# Fitting an antibody to the charged helices of EspC

A helical surface crowded with charged and polar side chains poses a hard problem: a binder must displace water from these groups and give them suitable new partners, with little hydrophobic area to pay for the exchange. The target here is the excreted virulence factor EspC (Type VII ESX diderm) from Promicromonospora, possibly a single domain of it. All structures and binding effects are computed rather than measured, so they may be mistaken.

Target sequence: MFTRRITEKDTPGLISQMGQDLEQTHTMVRFMQKWAGETGLDALAESLRGAARAINEATGAAQDAYRAATDKEARDR

Starting antibody Fv: VH: EVQLQQSGPELVQPGASVKISCKTSGYTFTLFWMHWVKQSHGKSLEWIGGIDPKDGETSYKQSFKDKATLTVDKSSSTAYMELNSLTSEDSAVYYCATEDFDYWGQGTLVTVSA VL: DILLTQSPAILSVSPGERVSFSCRASQSVYNYLHWFQQRINGSPRLLIEYTSFSASGIPSRFSGSGSGTDFTLTINSVESEDIADYYCQQIKNGRSTFGSGTKLEIK

A model of the two together, with the target as the first chain:
């Protein structure tokens, strides 16, 4: 199990990268879900639907964290 | 082949209600949300809401919460939208579309005239 | 709600020219931005999904780019069959809004 300490200076850049990775992951999972549903792999499609929903929630949380981090930098300047 | 076939045009009087159908084929109906979109003459597209056919969960644009009611019939793979208390502002073409908007019905023209 | 502003309202170009359509969002929509073509009397047709992925059966002359709040649809060599209205759409959080549209005219 890895834990990495993130300094305050690193925070907006790292959150931005995390959000981009989550966006790409969500996109690919949605394509896989569509393919599974169209080919009749219903159990797989249902599982991927749940995964896509969870990734979308994480993407939103990352965006909120980025906004908060950049607002804090502007205030502290 | 995925197909969404909507019911035919409606001419109705103000104050009436109309129920539009969207019959689907070519995919598993319960795995994907169904969305409804309004397009008034010469205007842009406006999302009305969506429904999850698996359990009937709905999401509506706030301005349509008291106007539109979305339902499904799983046994016929058909989605429905009911519009109530019609006014001339409700005259439009209404579309059904699949979850990622990659398949659309042909549209249903609703005309509300005095 | 997230506003999508498309500009310009009308694009007029000659066949074979490169044309670009602009869509700006009032807040980040991530890459959850789609582009549609609607010919006269037709249903909307999905061209580009998730900012830059071509939908099935879409000619390679259509491409999309952008991120966050600024998005572009490009036709690298316009053909007469491309006469249509073009809309952007965001699907963030399962709620959707559409842009006001850009009409493409040839000549």
């Amino acid at each position: 199990m890895f834990t990495r300490r993130i300094t305050e200076k690193d925070t907006p850049g790292l959150i931005s990268q995390m959000g981009q990775d989550l966006e790409q992951t969500h996109t690919m999972v949605r394509f896989m879900q569509k393919w599974a549903g169209e080919t009749g792999l219903d159990a797989l499609a249902e599982s991927l639907r749940g995964a896509a929903r969870a990734i979308n929630e994480a993407t939103g949380a990352a965006q909120d964290a980025y906004r908060a981090a950049t607002d804090k930098e502007a205030r502290d300047r | 082949e995925v197909q969404l076939q909507q019911s035919g045009p409606e001419l109705v009087q103000p104050g009436a209600s109309v129920k539009i159908s969207c019959k689907t084929s070519g995919y598993t109906f319960t795995l994907f949300w169904m969305h409804w979109v309004k397009q008034s003459h010469g205007k842009s597209l406006e999302w009305i809401g969506g429904i999850d056919p698996k359990d009937g969960e709905t999401s509506y644009k706030q301005s349509f919460k008291d106007k539109a009611t979305l339902t499904v019939d799983k046994s016929s793979s058909t989605a429905y939208m009911e519009l109530n208390s019609l006014t001339s502002e409700d005259s439009a073409v209404y579309y059904c579309a699949t979850e990622d908007f990659d398949y659309w019905g042909q549209g249903t023209l609703v005309t509300v005239s005095a | 709600d997230i506003l999508l502003t498309q500009s310009p309202a009308i694009l007029s170009v000659s066949p074979g020219e490169r044309v670009s359509f602009s869509c700006r969002a009032s807040q980040s929509v991530y890459n959850y931005l789609h582009w549609f073509q609607q010919r006269i009397n037709g249903s909307p047709r999905l061209l580009i999904e998730y900012t830059s992925f071509s939908a099935s059966g879409i000619p390679s002359r259509f491409s999309g780019s952008g991120s966050g709040t600024d998005f572009t649809l490009t036709i690298n060599s316009v053909e007469s069959e491309d006469i249509a209205d073009y809309y952007c759409q965001q699907i963030k959080n399962g709620r959707s809004t559409f842009g006001s549209g850009t009409k493409l005219e040839i000549k």

Numbering is sequential along each chain. Binder residues carry HC (heavy chain) or LC (light chain), and unprefixed residues belong to the target. Each variant is compared with the parent, the best design up to that point.

## CDR-H2 and the other heavy-chain loops

HC D52H + HC D100A is predicted to weaken binding. In the parent, HC Asp52 forms a salt bridge with Arg49, while HC Asp100 pairs with Arg30 and lies against Lys34. The variant cannot be placed reliably. Removing carboxylates that face basic residues is a plausible cause, but the two effects cannot be separated.

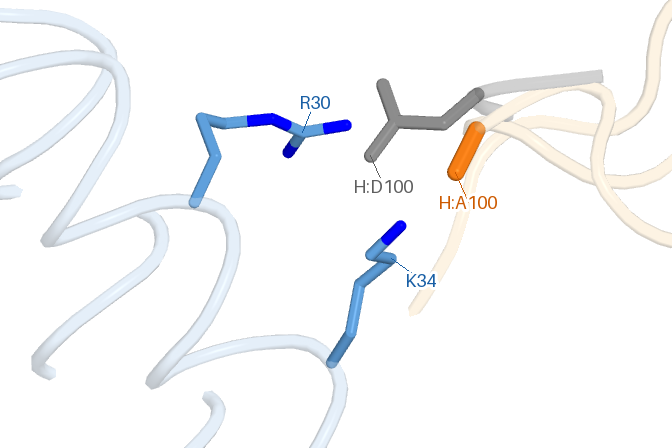
HC D100A is laid onto the parent's pose near Arg30 and Lys34, with the old side chain gray, the new one orange and target residues blue. Only one of the repeated predictions is pictured each time, with dashes for its possible hydrogen bonds; some don't hold up in repeat predictions, and the text doesn't count them.

HC D52W alone is expected to reduce affinity, again without a dependable pose. Like histidine, tryptophan offers Arg49 no negative charge, which suggests that this salt bridge matters.

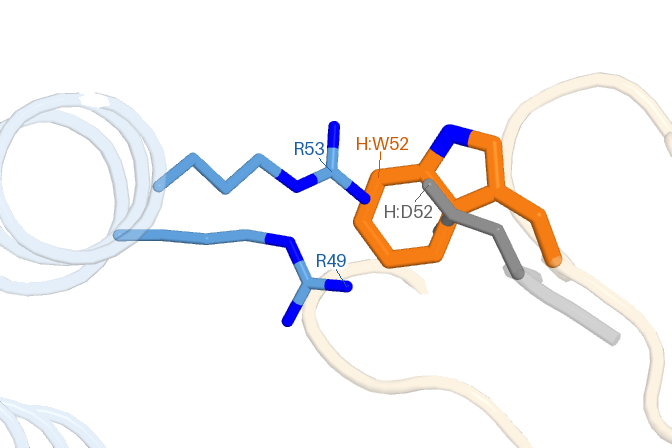
HC D52W is shown with Arg49 and Arg53.

HC L31Y + LC Y50T is predicted to be deleterious. HC Leu31 rests against Asp42, Ala45 and Glu46, and LC Tyr50 covers Thr27, Arg30 and Phe31, hydrogen-bonding to Arg30. One side chain grows and the other shrinks, but the uncertain pose leaves the cause open.

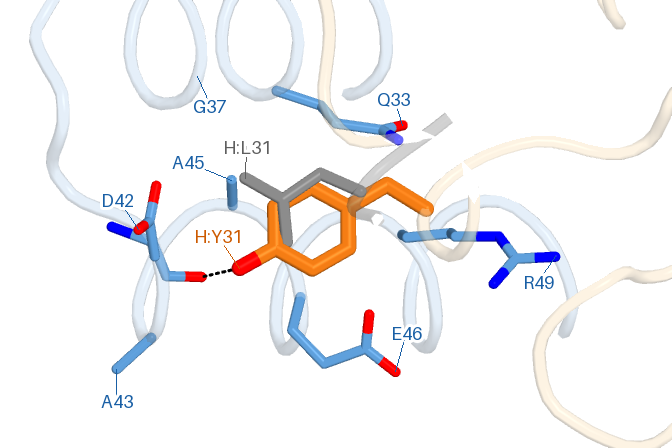
HC L31Y is shown with target residues including Asp42, Ala45 and Glu46.

## The light-chain loops around Glu23 and Thr27

LC N31R + LC K92F is expected to enhance affinity and becomes the parent. LC Arg31 gives up the asparagine's hydrogen bond to Thr27 and only grazes Glu23. LC Phe92 lies against Thr59 and Gln63, where the lysine had no steady contact. Elsewhere some packing is lost, while HC Glu57 gains a salt bridge with Arg53. The added aromatic surface may help, though neither substitution is tested alone.

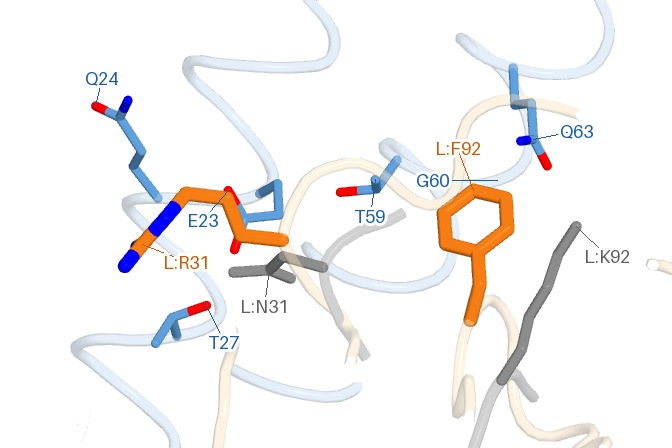
LC N31R + LC K92F is shown with target residues including Glu23, Thr27, Thr59 and Gln63.

LC Y50R is predicted to strengthen binding and is carried forward. The tyrosine lay against Thr27 and Phe31, whereas the arginine keeps the Thr27 contact and hydrogen-bonds to His26 and Thr27. These bonds apparently outweigh both the lost Phe31 contact and the like charge of nearby Arg30.

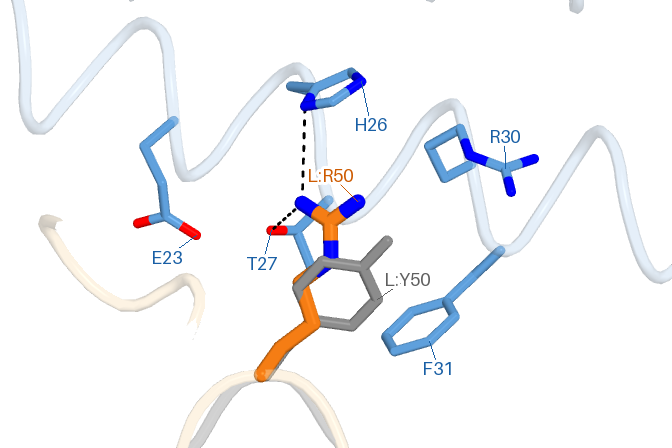
LC Y50R is shown with Glu23, His26, Thr27, Arg30 and Phe31.

With LC Y30R + LC F92W, predicted binding weakens sharply, and no convincing pose emerges. In the parent, LC Tyr30 spans Gly19, Gln20, Glu23, Thr59 and Gln63, and LC Phe92 shares the last two. Adding charge and bulk to this shared patch may disrupt its fit.

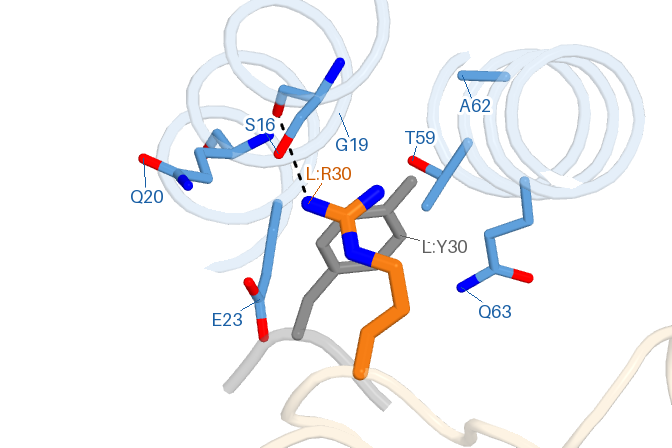
LC Y30R is shown with target residues including Gln20, Glu23, Thr59 and Gln63.

LC R31K + LC Y32H is expected to reduce affinity greatly. The parent's LC Arg31 touches Glu23, while LC Tyr32 lies against Glu23, His26 and Thr59 and hydrogen-bonds to His26. Both replacements are shorter, but the model cannot settle on a pose that would show which matters.

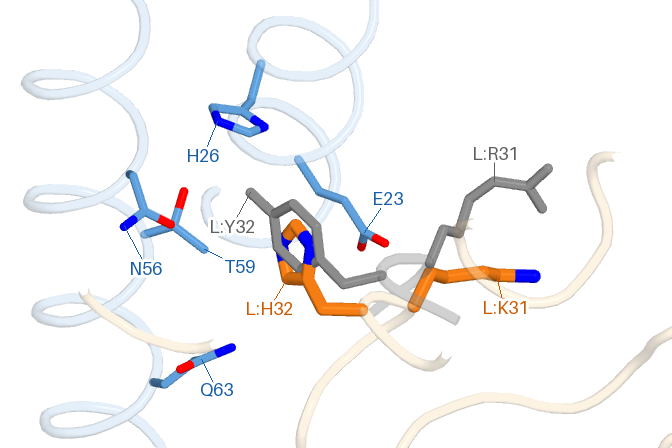
LC R31K + LC Y32H is shown with target residues including Glu23, His26 and Thr59.

LC Y32R + LC R50T is predicted to be strongly deleterious. LC Arg32 gains a salt bridge with Glu23 and hydrogen-bonds to His26 and Asn56, but loses Thr59. LC Thr50 still touches Thr27 without the arginine's hydrogen bonds, and LC Arg31 leaves Glu23. New polar contacts can thus accompany a poorer design.

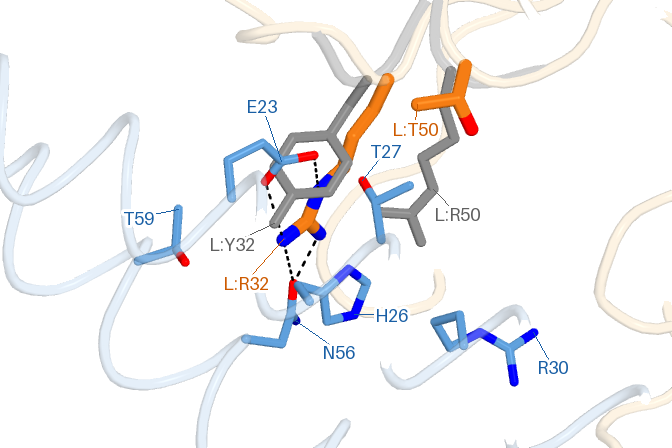
LC Y32R + LC R50T is shown with target residues including Glu23, His26, Thr27 and Asn56.

## The Lys34 and His26 neighborhoods

HC D102H + LC Y32R is predicted to weaken binding severely. At HC position 102, the salt bridge with Lys34 becomes a hydrogen bond. LC Arg32 again pairs with Glu23 and loses Thr59. Its presence in both poor variants suggests that it replaces the tyrosine ring badly, although each has another substitution that could be responsible.

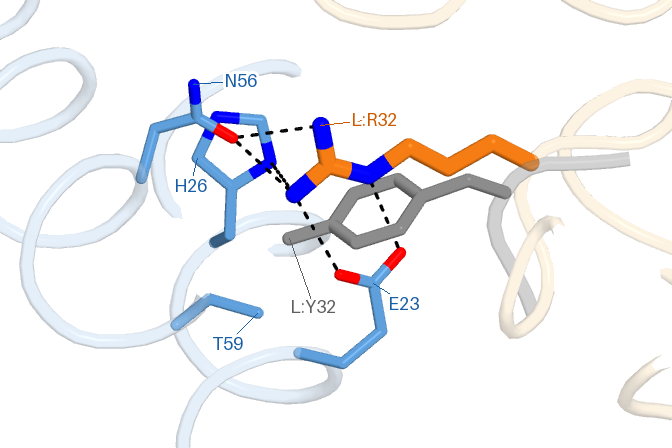
LC Y32R is shown with Glu23, His26, Asn56 and Thr59.

LC Y32F + LC F53W is expected to reduce affinity. LC Phe32 preserves the ring's contacts but lacks the hydroxyl that bonds to His26. LC Trp53 keeps the phenylalanine's contact with Phe31 and adds Met28. The missing hydrogen bond may be the cost, or the larger ring may fit less well.

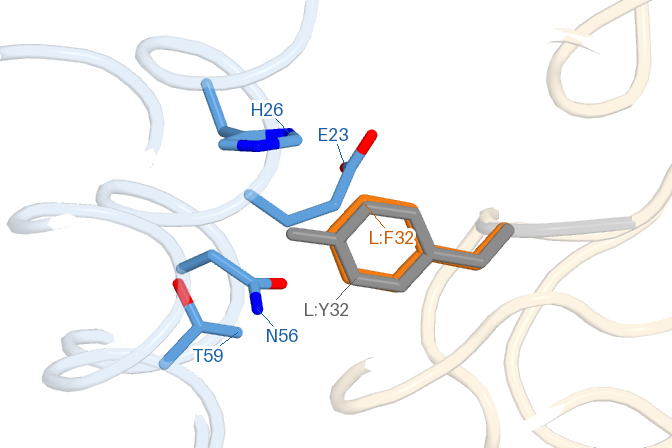
LC Y32F is shown with Glu23, His26, Asn56 and Thr59.

LC R31K by itself is predicted to be neutral, so the parent stays. Lysine keeps the positive charge, though it only brushes Glu23. This points to LC Y32H as the likely source of the large loss when the two were combined.

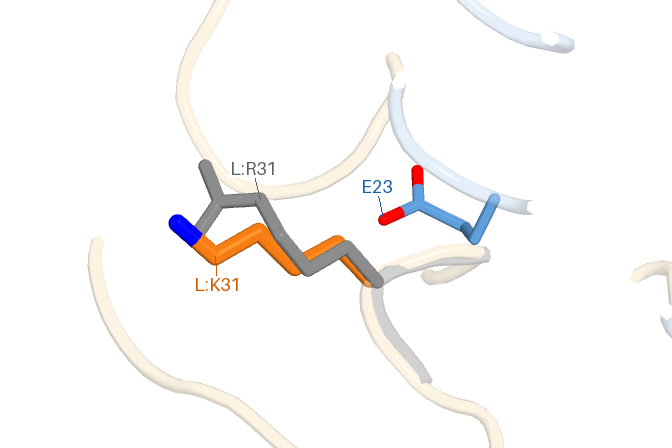
LC R31K is shown with Glu23.

For HC L31I + HC D102L, a large drop in affinity is expected, and the pose is unresolved. HC Leu31 contacts Ala45 and Glu46, with a backbone hydrogen bond to Gln33, and isoleucine's branching could disturb that fit. Leucine at HC position 102 cannot maintain the salt bridge with Lys34.

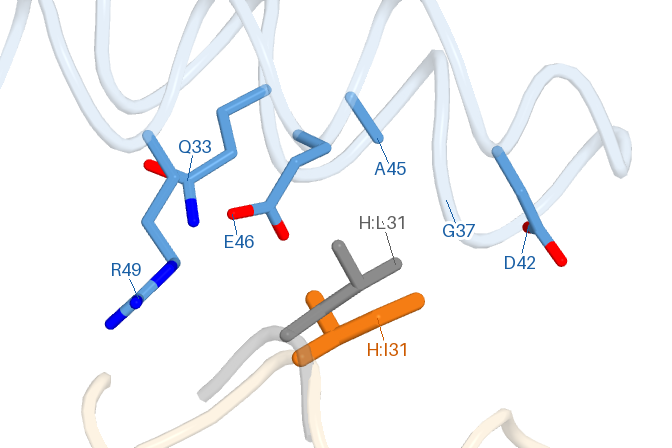
HC L31I is laid onto the parent's pose near target residues including Gln33, Ala45 and Glu46.

## The surfaces near Asn56 and Phe31

LC Y30L + LC G94N is predicted to be beneficial and becomes the parent. LC Leu30 retains only Glu23 and Gln63 from the tyrosine's broad footprint. LC Asn94 hydrogen-bonds to Asn56, which the glycine scarcely reached. Some other contacts disappear, including that of LC Phe92 with Thr59. The new amide pairing may compensate, but the gain belongs to the two substitutions together.

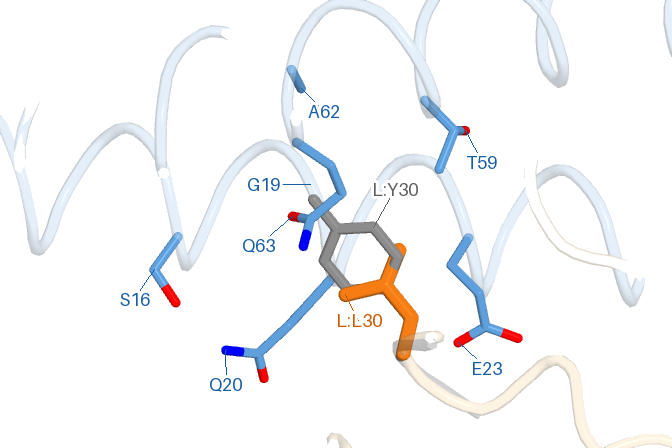
LC Y30L is shown with target residues including Gln20, Glu23, Thr59 and Gln63.

HC D102W + LC F53W is predicted to weaken binding. HC Trp102 lies against Arg30 and Lys34 in place of the salt bridge, and LC Trp53 again adds Met28 to Phe31. The heavy chain gains contacts with Glu38 and Asp42, but HC Glu57 loses Arg53. The extra packing seemingly fails to repay the lost charge pairs.

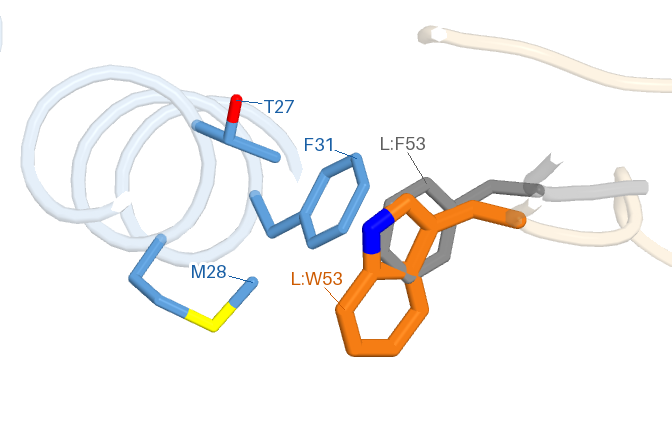
LC F53W is shown with Thr27, Met28 and Phe31.

LC T51A is expected to leave affinity about the same and is not retained. Neither side chain makes steady contact with the target, which fits the result.

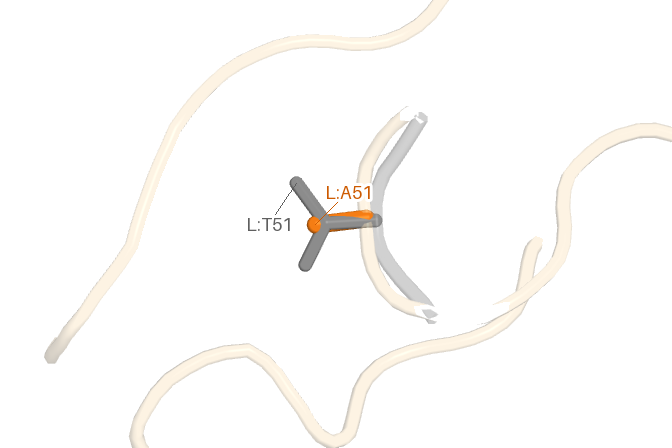
LC T51A is shown, with no target residue close enough to draw.

## Aromatic positions and their neighbors

LC Y32H + LC F53G is predicted to be highly deleterious, and its placement is uncertain. Histidine shortens the side chain that meets Glu23, His26 and Thr59, while glycine removes the ring facing Phe31. Either change could undermine the interface.

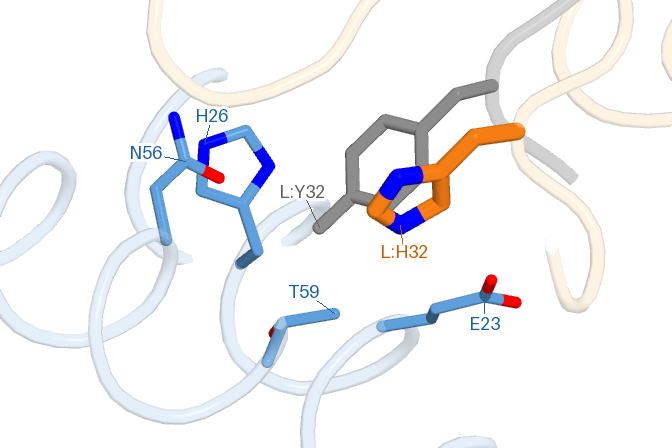
LC Y32H is shown with Glu23, His26, Asn56 and Thr59.

HC F32L + LC R31Y is expected to reduce affinity substantially. The parent's HC Phe32 lies against Gln33 and Lys34, and LC Arg31 touches Glu23. Losing the flat ring or the positive charge could matter, but no trustworthy pose distinguishes these explanations.

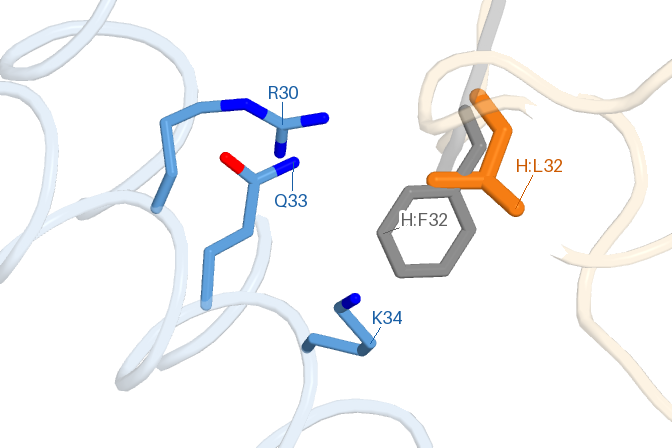
HC F32L is laid onto the parent's pose near Arg30, Gln33 and Lys34.

HC M34I is predicted to be neutral, and the parent is unchanged. Neither residue steadily touches the target. Nearby, HC Thr28 gains packing against Asp42, while HC Lys54 loses packing against Glu46.

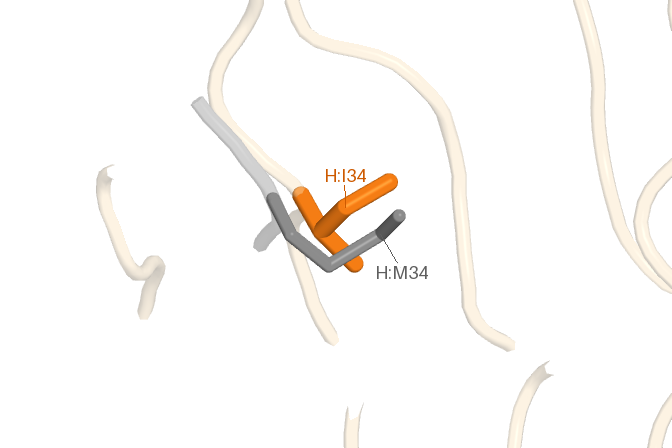
HC M34I is shown, with no target residue near enough to draw.

## What the target asks of a binder

The best design carries LC Y30L + LC N31R + LC Y50R + LC K92F + LC G94N. It is predicted to bind far more strongly than the starting Fv, with moderate confidence in the modelled interface.

Final sequences: VH: EVQLQQSGPELVQPGASVKISCKTSGYTFTLFWMHWVKQSHGKSLEWIGGIDPKDGETSYKQSFKDKATLTVDKSSSTAYMELNSLTSEDSAVYYCATEDFDYWGQGTLVTVSA VL: DILLTQSPAILSVSPGERVSFSCRASQSVLRYLHWFQQRINGSPRLLIERTSFSASGIPSRFSGSGSGTDFTLTINSVESEDIADYYCQQIFNNRSTFGSGTKLEIK

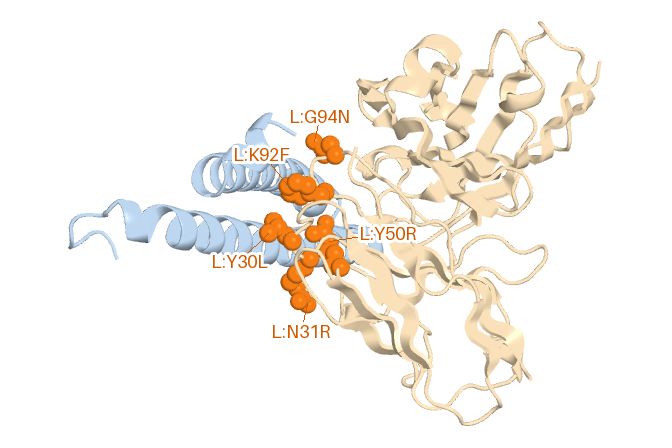
The final complex shows the target in pale blue, the binder in pale orange and side chains that differ from the start as orange spheres.

The predictions favor an acidic heavy-chain face: HC Asp52 for Arg49, HC Glu57 for Arg53, and HC Glu99, HC Asp100 and HC Asp102 for Arg30 and Lys34. Only HC Asp52 is tested alone. HC Leu31 and HC Phe32 supply packing alongside these charges.

On the light chain, they favor LC Tyr32, with its ring and hydroxyl at His26, and LC Arg50 as a hydrogen-bond donor to Thr27. LC Phe53 covers Phe31, LC Leu30 and LC Phe92 provide nonpolar surface near Gln63, and LC Asn94 offers an amide to Asn56. LC position 31 accepts arginine or lysine beside Glu23.

The predictions argue against removing heavy-chain carboxylates, replacing LC Tyr32, or introducing tryptophan simply to add contact, although most of this evidence comes from paired substitutions.